The target is a LuxR family transcriptional regulator from Alphaproteobacteria, possibly a single domain of it.

Target sequence: MPAASAPFQLTPTQIKVMRGVRSGQLNKQIAFELGIAEATVKAHMTALMRKLNVRNRTQVAIAAQEIALSGF

Starting nanobody, numbered sequentially along the chain: DVQLVESGGGLVQAGGSLRLSCAASGFILSFSAFYWGRQAPGKGREWVSGINIRNGDTAYAKSVKGRFTISRDNAKNTLYLQMNNLKPEDTALYYCARLSLVTSEPTYWGQGTQVTVSS

Co-folded model of the target and the binder:
Amino acid sequence: MPAASAPFQLTPTQIKVMRGVRSGQLNKQIAFELGIAEATVKAHMTALMRKLNVRNRTQVAIAAQEIALSGF
Amino acid sequence: DVQLVESGGGLVQAGGSLRLSCAASGFILSFSAFYWGRQAPGKGREWVSGINIRNGDTAYAKSVKGRFTISRDNAKNTLYLQMNNLKPEDTALYYCARLSLVTSEPTYWGQGTQVTVSS
């Protein structure tokens, strides 16, 4: 078991996807910037939505903005 | 600032039970996980159990699964660790910690509560 990272933290890729959504990027744009397939971005979206307990892309953007305002 | 205060430790015979509490105060970010870790004398820190407060998911180290239960109260400012069927190898300083789900923000740590299990 890892000593520092709980299994609940967003992965670095999930954080990058979340930031792209906050910035208004399309999944295709996020995929291009990360060098991964669009389908892979969608899989990361699903995983990060579960960890944040949000139901859709709009709520991901809202959560990302709230986190940024709290000093992220 | 966030403050974490552990309590509930003590001396207990093998096979016994203890319930640890971790009281959190100060500013609490809603995108957090909380966990219990422990450090036995002469050993490094070991992750024990955690809970994602956003979705309620829990996780346990293999060595404690089935014996320990992490939970929180309805006010969501207190974290618990119910420890059953304690063994001498569970002897350690137990501490709770807060971790952001999202960033590499500093982890906040309590000072710990000692659990000593006699054989």

All structures and outcomes here are computed predictions, and none comes from an assay.

## Round 1: D57R

D57R is predicted to be harmful. The binder's Asp57, in CDR2, forms a salt bridge with target Arg50. Arginine would put two positive charges together, a likely cause, though the variant cannot be placed reliably on the target. The starting design remains the parent sequence, the best so far.

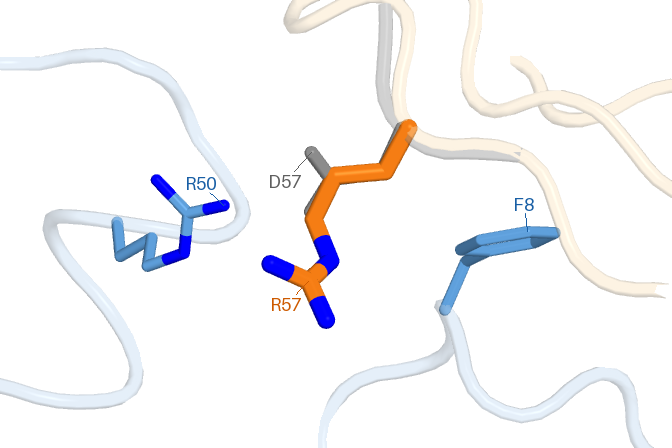
D57R laid onto the parent's pose near target Phe8 and Arg50, with the old side chain gray, the new one orange and target residues blue. Throughout, dashed lines are the polar contacts of just the one model drawn; some don't hold up in repeat predictions, and the text doesn't count them.

## Round 2: R54A

R54A is superior by the score and enters the parent sequence. In CDR2, Arg54 hydrogen-bonds to the backbone of target Leu52. Alanine rests against that leucine instead and keeps the backbone hydrogen bond to target Asn53. Binder Leu29, Phe31 and Val102 gain contacts with target Ile67, Glu66 and Ile15, respectively, so the smaller residue may let the loops settle closer.

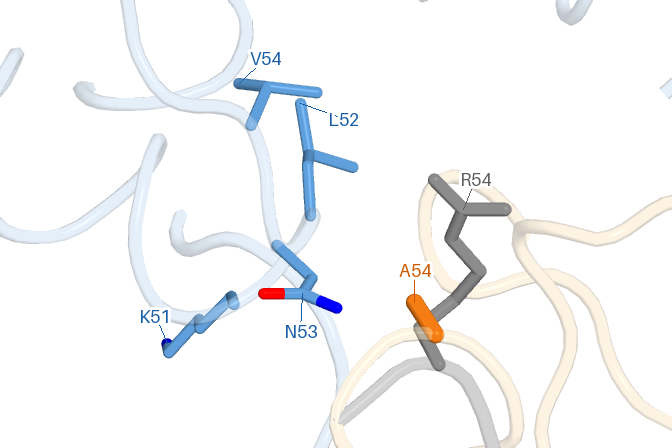
R54A beside target Leu52 and Asn53.

## Round 3: F31M/Y35F

This CDR1 pair is inferior by the score. Binder Phe31 lies against target Leu52, Ala63, Glu66 and Ile67, whereas methionine reaches only Leu52 and Ile67. Binder Phe35 meets target Met1, where tyrosine has no steady partner. Losing the ring at 31 is a plausible cause, but the swaps are not separated.

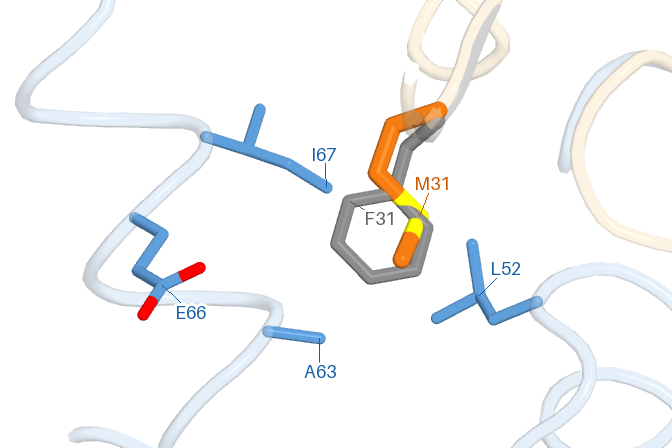
F31M among target Leu52, Ala63, Glu66 and Ile67.

## Round 4: F31L

The prediction for F31L is harmful. Leucine keeps target Ala63 and Ile67 but gives up Leu52 and Glu66. Being hydrophobic is apparently insufficient, and this patch seems to need the breadth of an aromatic ring.

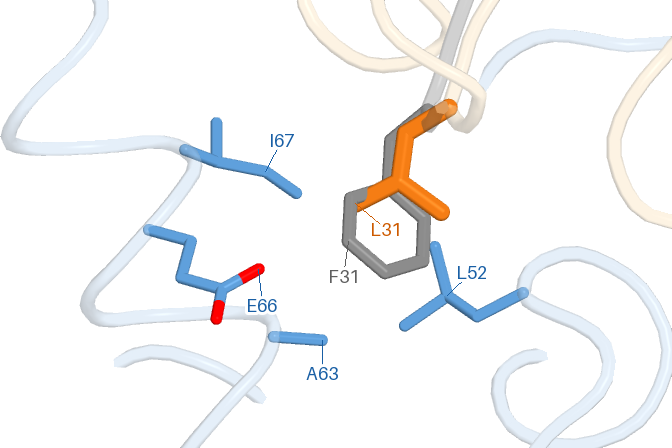
F31L with target Leu52, Ala63, Glu66 and Ile67.

## Round 5: D57S

By the score, D57S is inferior. The salt bridge to target Arg50 disappears, and serine merely grazes target Phe8. Since serine adds no repelling charge, the result suggests that the bridge itself has value.

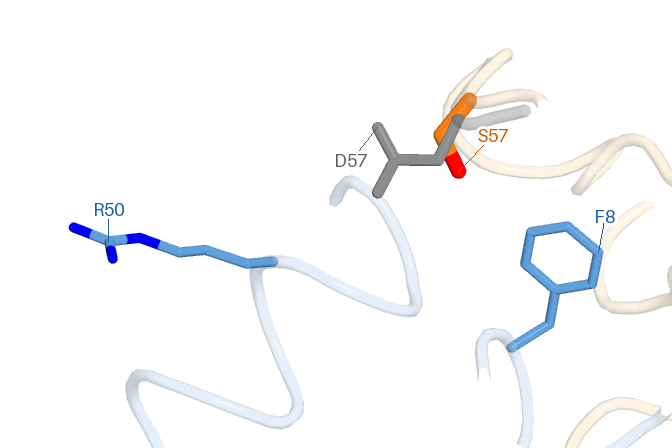
D57S near target Phe8 and Arg50.

## Round 6: D57R

Made on the parent sequence carrying Ala54, D57R is again predicted to be harmful. Arginine trades the salt bridge with target Arg50 for a glancing contact with target Phe8. Neutral and positive replacements both fall short, consistent with a preference for negative charge.

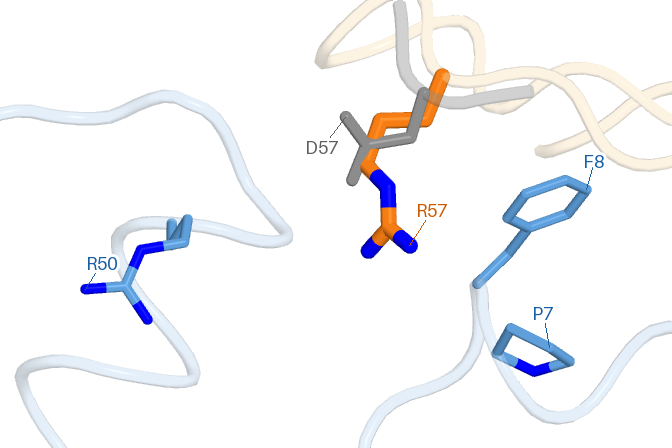
D57R near target Pro7, Phe8 and Arg50.

## Round 7: N55R/S104K

Together these swaps are far inferior by the score. In CDR2, Asn55 hydrogen-bonds to the backbone of target Arg50 and leans on target Asn53, while CDR3's Ser104 only brushes target Met1 and Gln9. The variant has no dependable pose. The lost amide or the added positive charge could be responsible, and neither swap can be singled out.

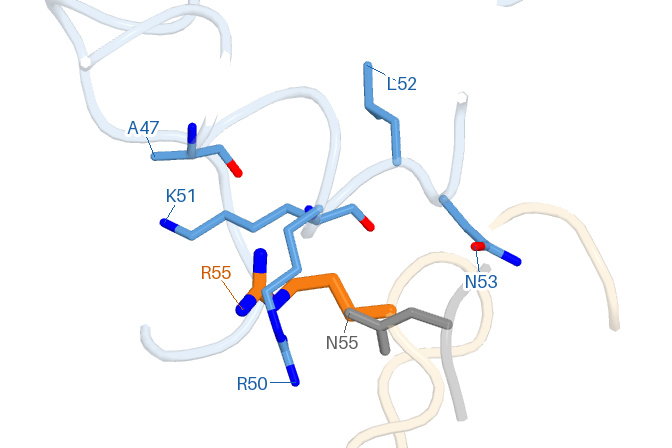
N55R laid onto the parent's pose near target Arg50, Lys51 and Asn53.

## Round 8: L101I

L101I is predicted to be harmful. In CDR3, Leu101 presses against target Phe8 and shares a backbone-to-backbone hydrogen bond with target Leu10. Isoleucine preserves the bond but shifts its packing from Phe8 to Leu10. Branching nearer the backbone may fit this site less well.

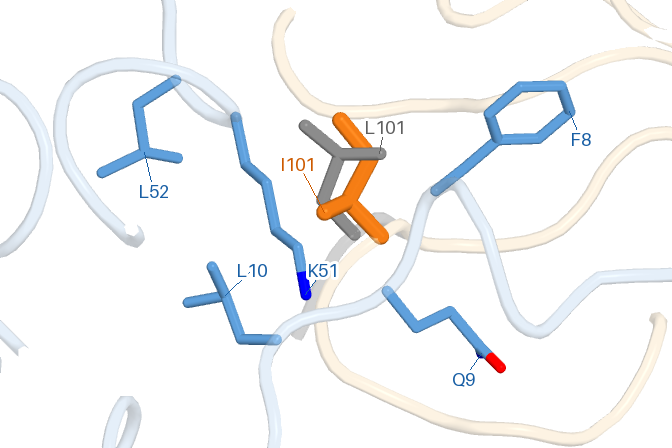
L101I beside target Phe8, Gln9 and Leu10.

## Round 9: Y35R

Y35R is predicted to be harmless, but brings no clear gain and is not kept. Binder Tyr35 has no steady target contact, and arginine only skims target Ser5. Binder Ser32 picks up target Phe72. Position 35 seems peripheral enough to tolerate a charge.

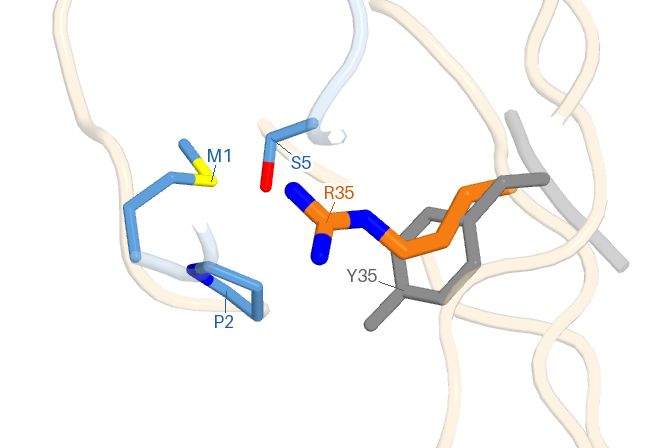
Y35R near target Met1, Pro2 and Ser5.

## Round 10: N52V

The score rates N52V far inferior. Asn52, in CDR2, sits against target Phe8 and hydrogen-bonds to the backbone of target Lys51. Valine's side chain cannot make that bond, which may explain the drop, although no trustworthy pose is available to inspect.

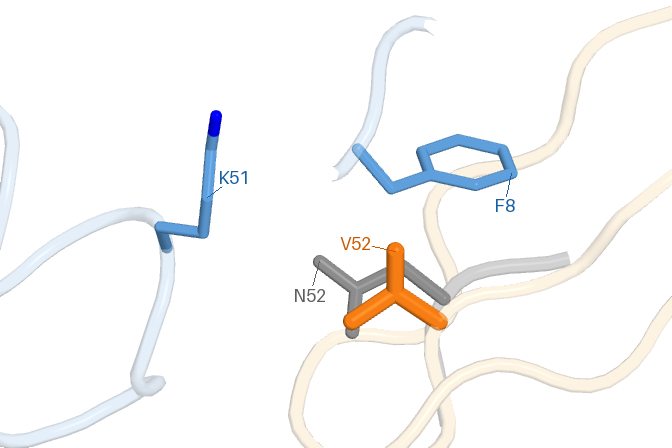
N52V with target Phe8 and Lys51.

## Round 11: T107D

T107D is predicted to be helpful and joins R54A in the parent sequence. Thr107, in CDR3, has no steady partner, whereas aspartate touches target Phe72. Binder Arg45, Asp57 and Ala59 gain contacts with target Met1, Phe8 and Pro7, respectively. Aspartate is no obvious match for an aromatic ring, so the benefit may come from this wider adjustment.

Binder Leu29 loses target Ile67, as it also does in rounds 3 to 6 and 8, so that loss alone is a poor guide to the outcome.

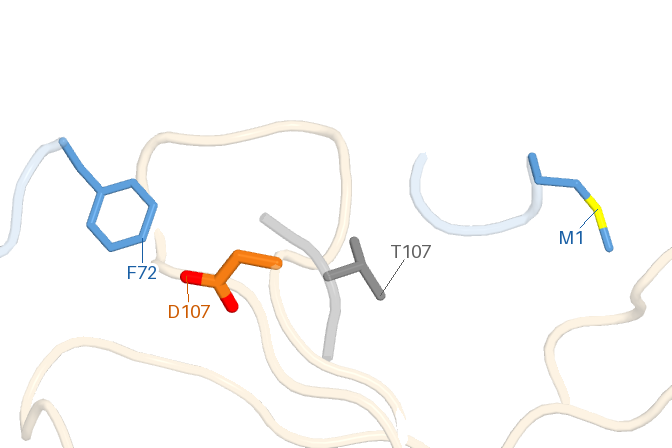
T107D near target Met1 and Phe72.

## Round 12: F31L

Against the new parent sequence, F31L is far inferior by the score. Leucine again misses target Leu52 and Glu66, and binder Leu29 and Ser100 both let go of target Phe72. New contacts from binder Trp47 to target Ser5 and binder Val102 to target Leu10 apparently do not compensate, strengthening the case for a ring at 31.

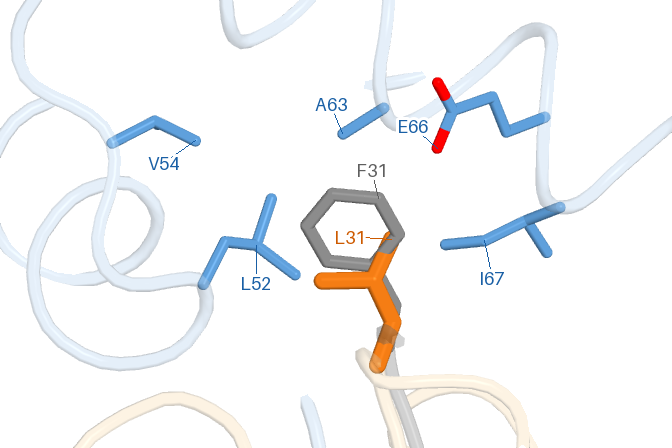
F31L among target Leu52, Ala63, Glu66 and Ile67.

## Round 13: F27Q/V102Y

This pair is predicted to be very harmful. Val102, in CDR3, nestles among target Ile15, Ile67 and Phe72. Tyrosine adds a hydrogen bond to target Ser70 but loses Ile15. In CDR1, glutamine gives up Phe27's faint contacts with target Glu66 and Ser70.

Elsewhere, binder Ser104 gains a backbone hydrogen bond to target Gln9, while binder Asp57, Ala59 and Ser100 lose packing. Tyrosine may be too bulky for this hydrophobic site, but F27Q could share the blame.

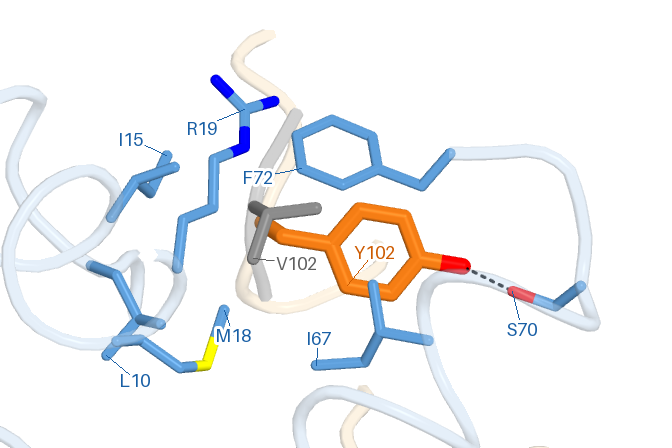
V102Y among target Ile15, Ile67, Ser70 and Phe72.

## Round 14: S30G/L101I

By the score, this combination is far inferior. Glycine removes the light touch of CDR1's Ser30 on target Glu66. Binder Ile101 keeps both its backbone bond and target Phe8 this time, and adds packing with target Leu10 and Leu52, so the local contacts do not explain the drop. The contacts that binder Arg45, Asp57 and Ala59 gain in round 11 vanish, which may matter, as may glycine's flexibility.

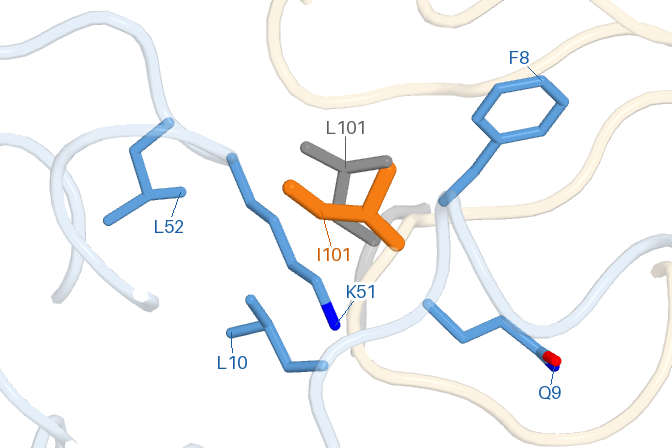
L101I beside target Phe8, Leu10 and Leu52.

## Round 15: N52M

N52M is predicted to be strongly harmful, and the variant's placement is uncertain. Methionine could in principle lie against target Phe8, but like valine it cannot replace asparagine's hydrogen bond to the backbone of target Lys51. Differently shaped hydrophobic residues fare alike, pointing to the polar amide as the important feature.

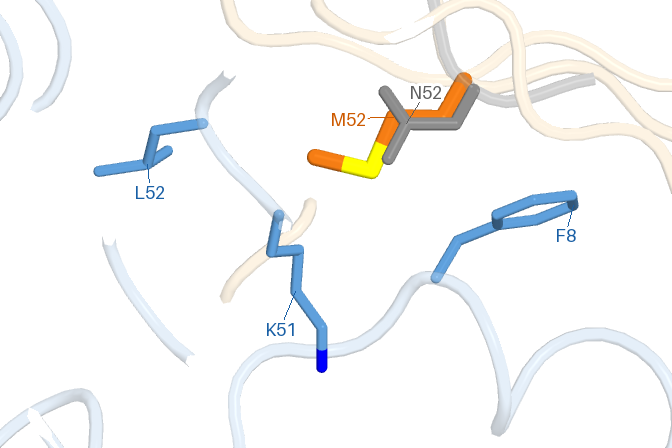
N52M with target Phe8, Lys51 and Leu52.

## Round 16: F31Y/T103S

F31Y/T103S is superior by the score, and both swaps pass into the parent sequence. Binder Tyr31 covers target Leu52, Ala63, Glu66 and Ile67, just as phenylalanine does. In CDR3, Thr103 makes a backbone hydrogen bond to target Gln9 and rests on target Phe72, while serine only grazes them. Binder Leu29 regains target Ile67. The contacts do not clearly explain the gain, and neither swap can take sole credit.

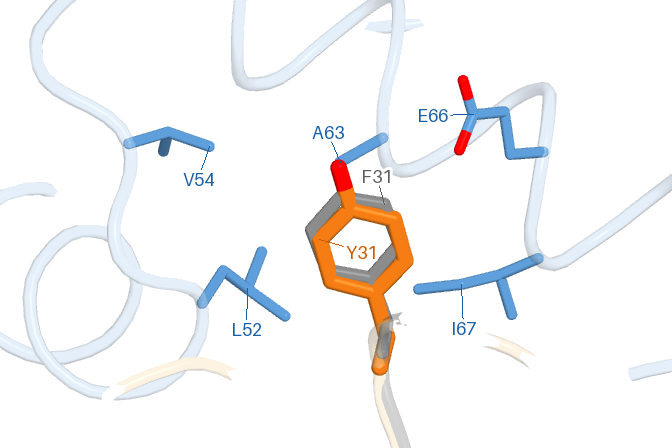
F31Y among target Leu52, Ala63, Glu66 and Ile67.

## Round 17: F34M

With the score about level, F34M is predicted to be harmless and is not carried forward. Neither side chain at this CDR1 position steadily touches the target, which probably accounts for the tolerance. Binder Leu101 gains a backbone hydrogen bond to target Gln9, while binder Leu29 loses target Ile67.

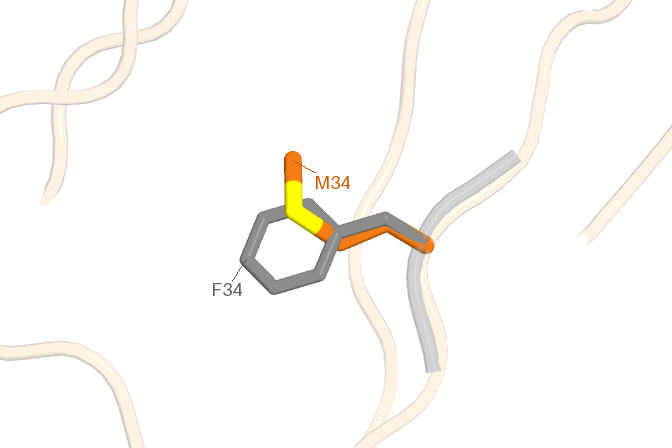
F34M, with no target residue close enough to be drawn.

## What the target wants

The best design carries F31Y/R54A/T103S/T107D. It is far superior to the start by the score, and its interface is modelled with confidence.

Final sequence: DVQLVESGGGLVQAGGSLRLSCAASGFILSYSAFYWGRQAPGKGREWVSGINIANGDTAYAKSVKGRFTISRDNAKNTLYLQMNNLKPEDTALYYCARLSLVSSEPDYWGQGTQVTVSS

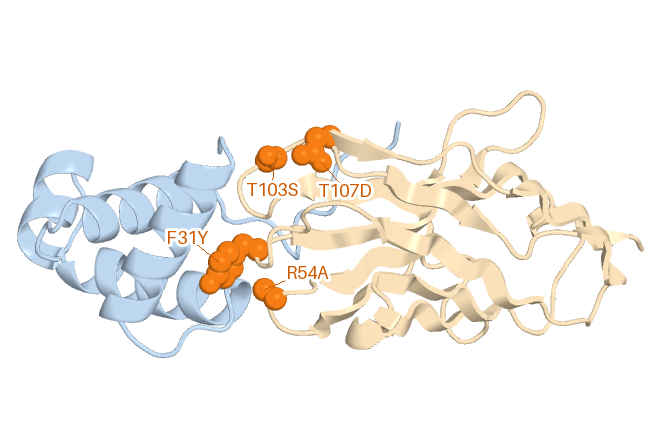
The final complex, with the target pale blue, the binder pale orange and the side chains that differ from the start as orange spheres.

On the target's helical surface, the predictions favor an aromatic ring at binder position 31, spanning target Leu52, Ala63, Glu66 and Ile67. In CDR3 they favor leucine at 101, against target Phe8 and backbone-bonded to target Leu10, and aspartate at 107 near target Phe72. A compact valine at 102 and serine at 103 also belong to the best design, though the evidence for each comes only from paired swaps.

In CDR2, the predictions favor asparagine at 52 to bond with the backbone of target Lys51, a small alanine at 54 against target Leu52, and an acidic residue at 57 facing target Arg50. Binder Asn55, bonded to the backbone of that arginine, is probably worth keeping too.

The clearest changes to avoid in the binder, by these predictions, are a hydrophobic residue at 52, loss of the negative charge at 57, an aliphatic residue at 31 and isoleucine at 101.